User: What surface does this minibinder cover on its target, a nuclear transport factor 2 family protein from Pseudomonadota?

Target: MSTEVTNAVQSYFAAIDGRHWDKVLSMMHTPFYLDYSSFGAGPGTDLSPGNVLDEWKLLLPGFDATHHQLSPLIIEENGNTATVRAYVTASHQISAAEGGDLWTVYGSYVLGLRKTDGKWRLSSNVFCFKFMTGNMELPAIAQSRAGSQTSTL

Starting binder: MESREERRRRRIRRLRRMIRRYERLYEEQRRANGGNPSIFDLLLPLFEAMINYLKEQLKRAEK

The predicted pose of the binder on its target:
């Protein structure tokens, strides 16, 4: 049902931005295909959701806020699979960062979903990078802060 | 008041500084992964992407 697919996609990104890692994990299919090659990263690959989250935890909590804004979704549903296309504007914020407090990435997603045991889960994310703007030092600052936070308590 | 050429030179210095910072982060992450086969490493691709993007910006600023 398109409503269930929409809820899965929107809830997934809201949970990531809220750092609700157990919820994010529950919304991911195993394996999970991730492809950021358009961003200059290596080829796409199948991953375990746990490994994906371990890597995100080394970066995303270092931002004071992240905000994944999606366009209206274009959904193609086929039995127990679905493909979703959307524009994405991903803003990352560190308050009072030297050089500016925002780093924003513009692109689009092609998302795959699978329905298993009556629940839709994200099975793939192909990111199509377009451009970025703002303070290009923020990813480095966030990575440093995330490392420091894990050692504080 | 900073001239146009002074602003250009300052931008070039900033780009070079950022590239060096990401190159250090890349090497630190690569060393941390050293020899251990990992199915996934998101930080290395991110740092590489930032390096490539900033080098392209530098080429344009130097032109």
């Amino acid at each position: 049902m398109s409503t269930e697919v929409t809820n899965a996609v929107q809830s997934y990104f809201a949970a990531i931005d809220g750092r609700h890692w157990d919820k994010v994990l529950s919304m991911m299919h195993t394996p999970f295909y991730l492809d950021y090659s358009s961003f200059g990263a290596g080829p796409g690959t199948d991953l375990s959701p746990g490994n994906v989250l371990d890597e995100w935890k080394l970066l995303l909590p270092g931002f004071d806020a992240t905000h994944h804004q999606l366009s209206p979704l274009i959904i193609e549903e086929n039995g127990n699979t679905a493909t979703v296309r959307a524009y994405v504007t991903a803003s990352h914020q560190i308050s009072a960062a030297e050089g500016g407090d925002l780093w924003t990435v513009y692109g689009s997603y092609v998302l795959g979903l699978r329905k298993t045991d009556g629940k839709w889960r994200l099975s793939s994310n192909v990111f199509c990078f377009k451009f970025m703007t703002g303070n290009m030092e923020l990813p480095a600052i966030a990575q440093s802060r995330a490392g420091s936070q894990t050692s504080t308590l | 008041m900073e001239s146009r050429e002074e602003r250009r030179r300052r931008r070039i210095r900033r780009l070079r500084r950022m590239i060096r910072r990401y190159e250090r982060l890349y090497e630190e992450q690569r060393r941390a992964n050293g020899g251990n086969p990992s199915i996934f490493d998101l930080l290395l691709p991110l740092f590489e992407a930032m390096i490539n993007y900033l080098k392209e910006q530098l080429k344009r600023a130097e032109k």

Reply: It covers a largely hydrophobic patch of helices, strands and loops, with the acidic E55 and E137 among the nonpolar side chains. The binder meets it with two helices and the loop between them. Every structure and binding effect here is a prediction model's estimate, and none is a measurement.

User: With the starting binder as the working design, what does M18L do?

Reply: Binder M18, in the first helix, rests against target M136 and E137. The mutant performs about the same in silico and is not kept. Leucine reaches the same partners, so a similarly sized nonpolar side chain seems to serve equally well.

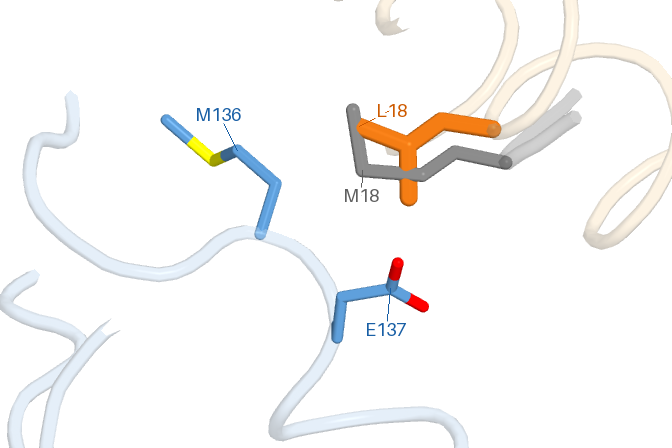
Binder M18L beside target M136 and E137, with the old side chain gray, the new one orange and target residues blue. These views use one predicted model apiece and draw its polar contacts as dashes; the discussion ignores those that don't recur across predictions.

User: What about Y22R, a turn further along?

Reply: Binder Y22 lies against target P139 and A140 and hydrogen-bonds to the backbone of M136 and A140. The replacement is predicted to diminish binding sharply. The model cannot place the mutant reliably, so its contacts are unknown. A flexible, charged arginine probably cannot reproduce the ring's combination of flat packing surface and well-positioned hydroxyl.

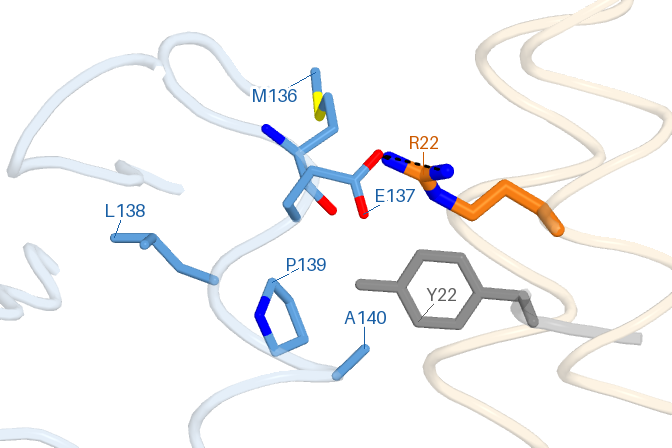
Binder Y22R with target M136 through A140.

User: And M50Q, in the second helix?

Reply: Binder M50 nestles among target W103, M132, M136 and P139. This mutant underperforms by a wide margin in silico, and no dependable binding arrangement emerges. Glutamine is close to methionine in length, so polarity is the likely problem: its amide would give up water to enter a greasy pocket.

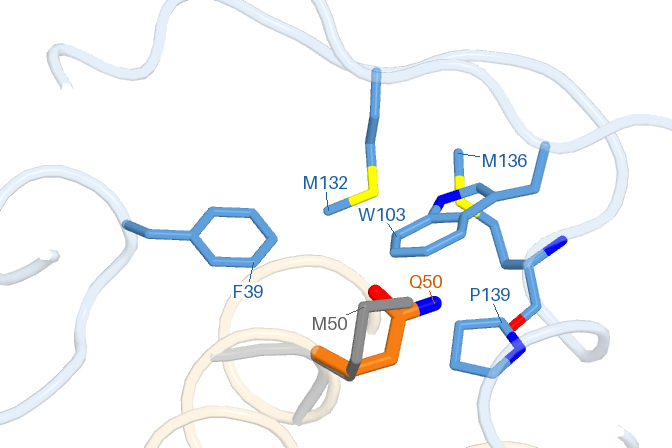
Binder M50Q, overlaid on the earlier design's pose, with target F39, W103, M132, M136 and P139.

User: How does L43K fare?

Reply: Binder L43, early in the second helix, touches target L58, L59 and Q143. Predicted binding is essentially unchanged, and the working design stays. Lysine keeps L58 and Q143 but lets go of L59, while binder L42 loses target L34. Presumably lysine's carbon chain supplies enough packing while its charge reaches water.

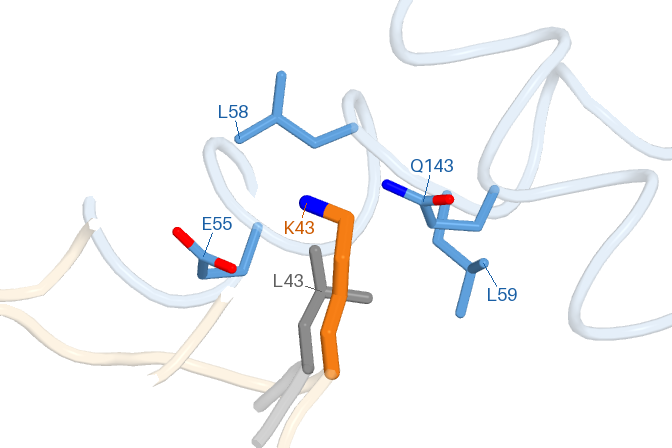
Binder L43K with target E55, L58, L59 and Q143.

User: What happens with I39P and D41K together?

Reply: Both are in the binder's loop, where I39 grazes target D46 and L47, and D41 sits near the like charge of target E55. The pair makes no appreciable difference in silico and is set aside. Proline meets target L47 and N51, while lysine only brushes target T45. Binder L42 trades target L34 for Y36, and binder Y53 loses target F129. Removing the charge repulsion may help, but any benefit could be offset by these shifts.

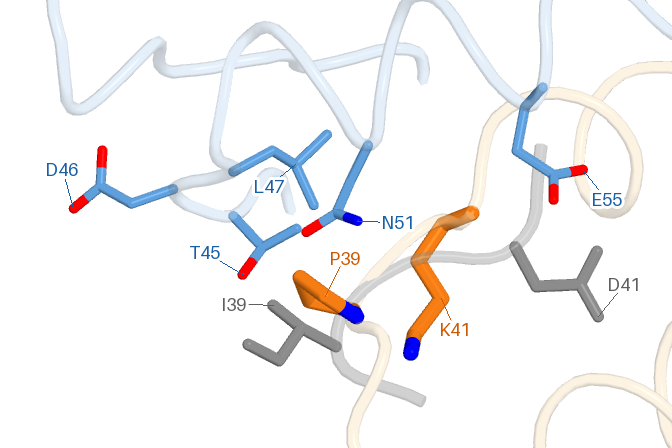
Binder I39P and D41K with target T45, D46, L47, N51 and E55.

User: And Y22M combined with L43W?

Reply: Binder Y22 holds the target's backbone at M136 and A140, and binder L43 leans on target L58, L59 and Q143. A large drop in binding is predicted, with no trustworthy pose. Methionine lacks tyrosine's ring and hydroxyl, which would fit the earlier result with arginine. The bulky tryptophan could also crowd its site, so neither replacement can be blamed alone.

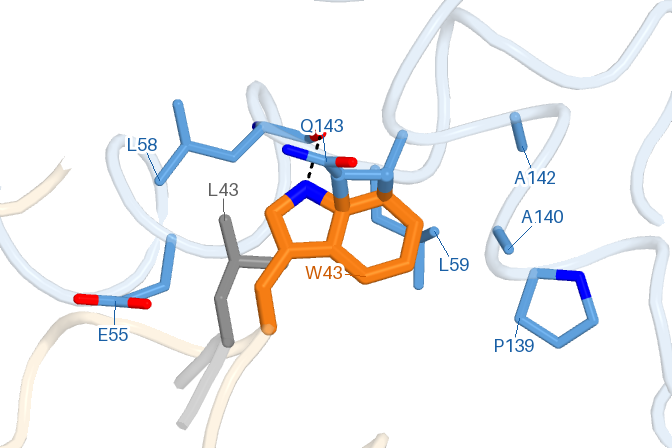
Binder L43W with nearby target residues, including L58, L59 and Q143.

User: What do R21H and L54H do as a pair?

Reply: Binder R21 forms a salt bridge with target E137 and touches A140, while binder L54 contacts target M136. The mutant underperforms the working design in silico. The histidines retain A140 and M136 respectively, but the salt bridge disappears, binder Y22 loses target P139, and binder Y53 loses target F129. The cause could be the missing charge, a polar ring beside M136, or the looser packing nearby.

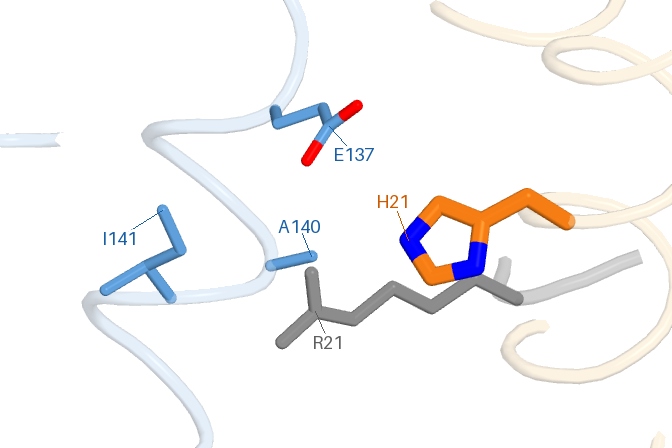
Binder R21H with target E137, A140 and I141.

User: What about R17K?

Reply: Binder R17, in the first helix, has no consistent contact with the target. The mutant ties with the working design in silico and is not adopted. Lysine makes no lasting contact either, as might be expected when one positive side chain replaces another outside the interface.

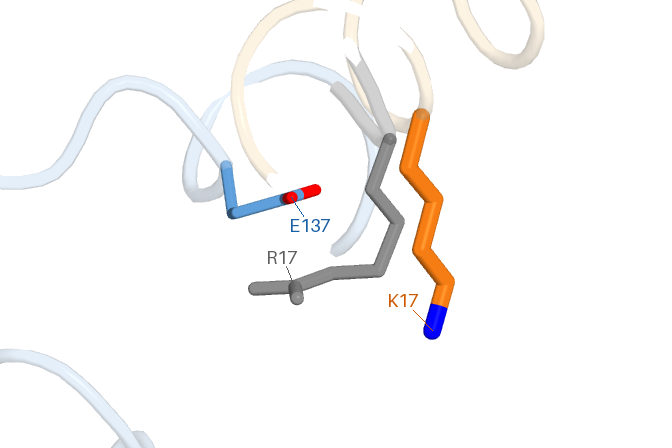
Binder R17K with target E137.

User: How about F47L with A49T?

Reply: In the binder's second helix, F47 lies against target Q143 and A49 against target F39. Together the replacements are predicted to diminish binding. Threonine keeps F39 and adds a hydrogen bond to its backbone, but leucine finds no stable partner. Binder M50 also loses target W103, and binder Y53 loses target F129. The new bond apparently cannot make up for the lost packing, though either replacement could be responsible.

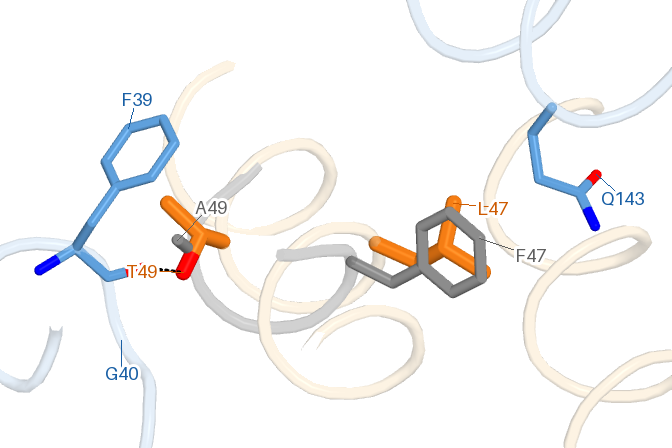
Binder A49T and F47L with target F39, G40 and Q143.

User: What does R21V do on its own?

Reply: It removes the binder arginine that pairs with target E137 and rests on A140. Computed binding holds about level, so the working design stands. Valine has no salt bridge and only skims A140, suggesting that the bridge is dispensable. The earlier decline with the histidines therefore more likely reflects L54H, or something particular to histidine at binder position 21.

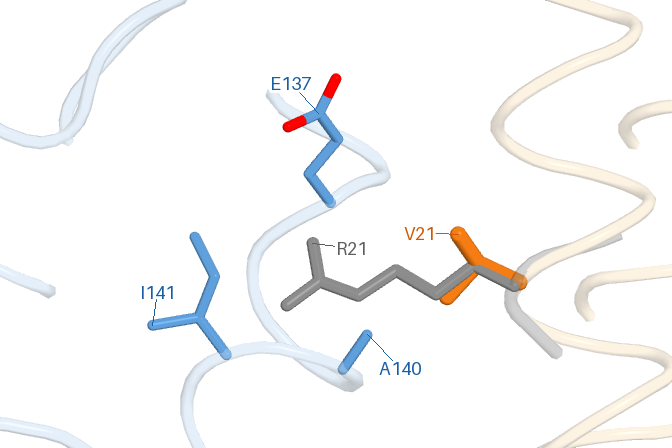
Binder R21V with target E137, A140 and I141.

User: And D41K paired with A49G?

Reply: Binder D41 is the negative charge near target E55, and binder A49 touches target F39. This mutant outperforms in silico and becomes the working design. Lysine now lies against E55, glycine has only a faint contact with F39, and binder L43 gains a backbone hydrogen bond to E55. Relief of charge repulsion is a plausible reason, and glycine may let the helix settle differently. However, D41K gave no gain alongside I39P, so the credit belongs to the pair.

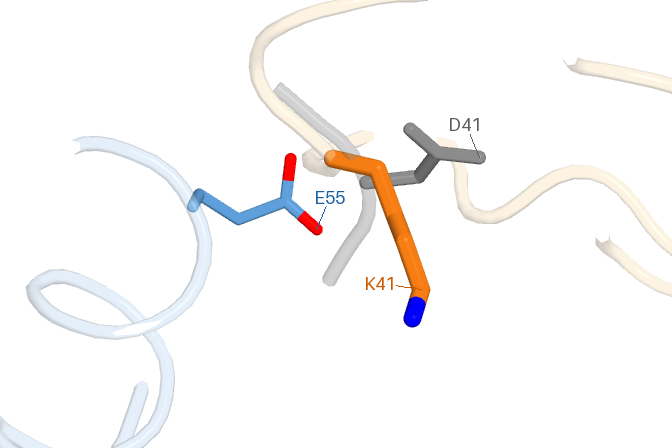
Binder D41K with target E55.

User: With those carried forward, what does R9Q do?

Reply: Binder R9 sits early in the first helix, away from the target. The predicted effect on binding is neutral, and the replacement is dropped. Glutamine also stays clear of the target. Binder L46 picks up target W103 and binder E48 picks up target G40, but these distant shifts bring no evident advantage.

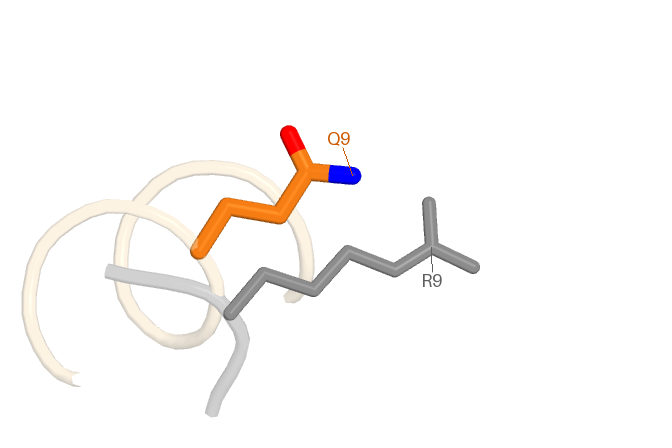
Binder R9Q, with no target residue near enough to draw.

User: What about P45V?

Reply: Binder P45, in the second helix, contacts A41 in a target loop. The replacement is predicted to boost binding and joins the working design. Valine meets target Y36 and G40 instead, and binder F40 gains target L34 and E55, although binder L43 loses its backbone bond to E55. The branched side chain probably fits this loop more snugly. Valine also restores the backbone NH that proline lacks, which may steady the helix.

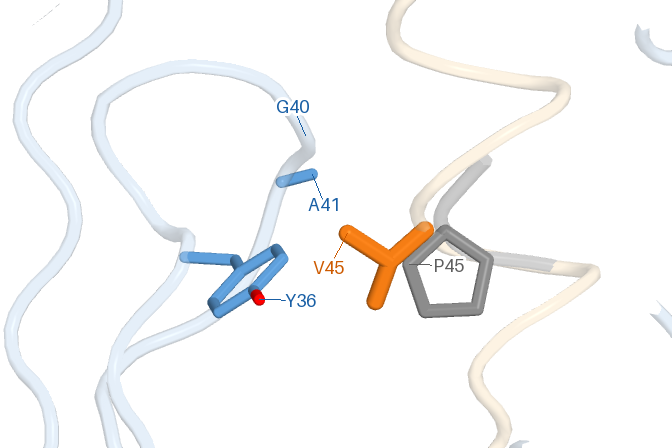
Binder P45V with target Y36, G40 and A41.

User: How does N52D compare with that design?

Reply: Binder N52, further along the same helix, makes only glancing contact with target F39. In silico the two designs are comparable, so asparagine stays. Aspartate grazes F39 in the same way, and its charge probably remains in water.

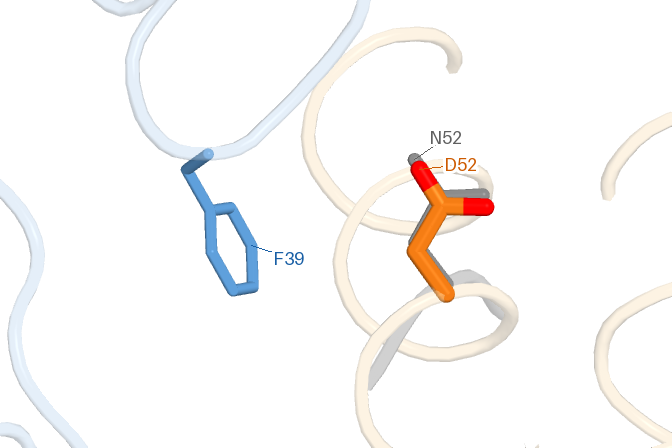
Binder N52D with target F39.

User: And I39P together with Y53W?

Reply: Binder I39 has no persistent partner in the working design. Binder Y53 lies against target F129 and M132 and hydrogen-bonds to the M132 backbone. The mutant neither outperforms nor underperforms in silico and is not retained. Proline reaches target T45 and L47, and binder L46 gains target W103. Tryptophan spreads across target F129, F131, M132 and M136 but lacks the hydrogen bond, so broader packing may simply balance that loss.

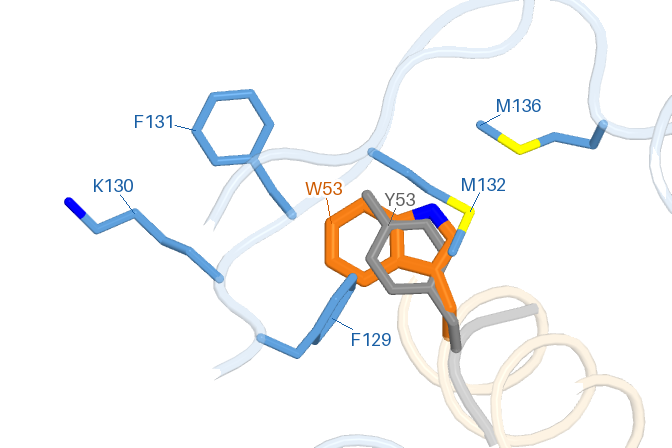
Binder Y53W with target F129 through M132, and M136.

User: What does L42M do?

Reply: Binder L42 sits against target E55, W56 and L59, and its backbone hydrogen-bonds to E55. Predicted binding hardly moves, and leucine remains. Methionine preserves all these contacts, with small shifts of binder V45 and E48 around target G40 and A41. Either nonpolar side chain appears to fill the site, and the backbone bond needs neither in particular.

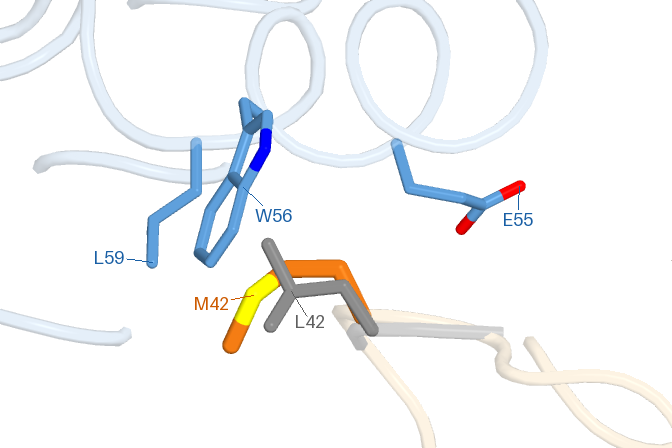
Binder L42M with target E55, W56 and L59.

User: Which design comes out best overall?

Reply: The one carrying D41K, P45V and A49G, which outperforms the starting binder in silico. Its interface is modelled with confidence, and there binder K41 forms a salt bridge with target E55.

Final binder: MESREERRRRRIRRLRRMIRRYERLYEEQRRANGGNPSIFKLLLVLFEGMINYLKEQLKRAEK

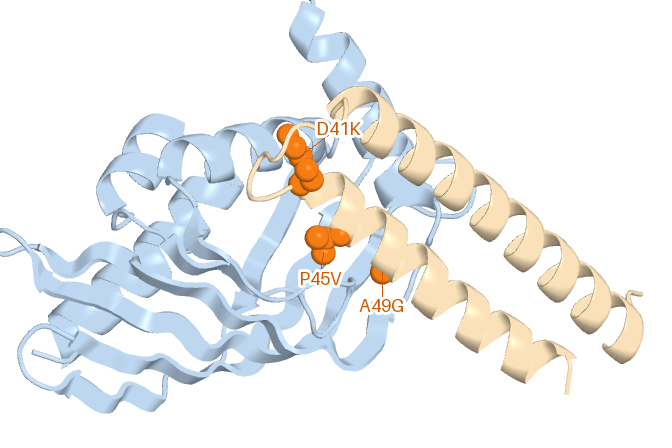
The final complex, with the target pale blue, the binder pale orange and the side chains that differ from the start as orange spheres.

User: So what does this target want from a binder?

Reply: The predictions most clearly favor tyrosine at binder position 22, bonding to the target backbone at M136 and A140, and a nonpolar methionine at 50, in the pocket around target W103, M132, M136 and P139. Around these, they favor leucine or methionine at binder positions 18 and 42, a large aromatic at 53, and valine over proline at 45. Lysine at 41, facing target E55, is favored in combination with glycine at 49. Keeping binder F47 and L54 is prudent, though each was changed only within a pair.

Binder positions 9, 17 and 52 accept the polar swaps tried, 43 accepts lysine, and 21 can do without its salt bridge. The things to avoid are giving up the tyrosine at 22, putting a polar group at 50, and gaining a hydrogen bond at the expense of the hydrophobic packing that seems to carry this interface.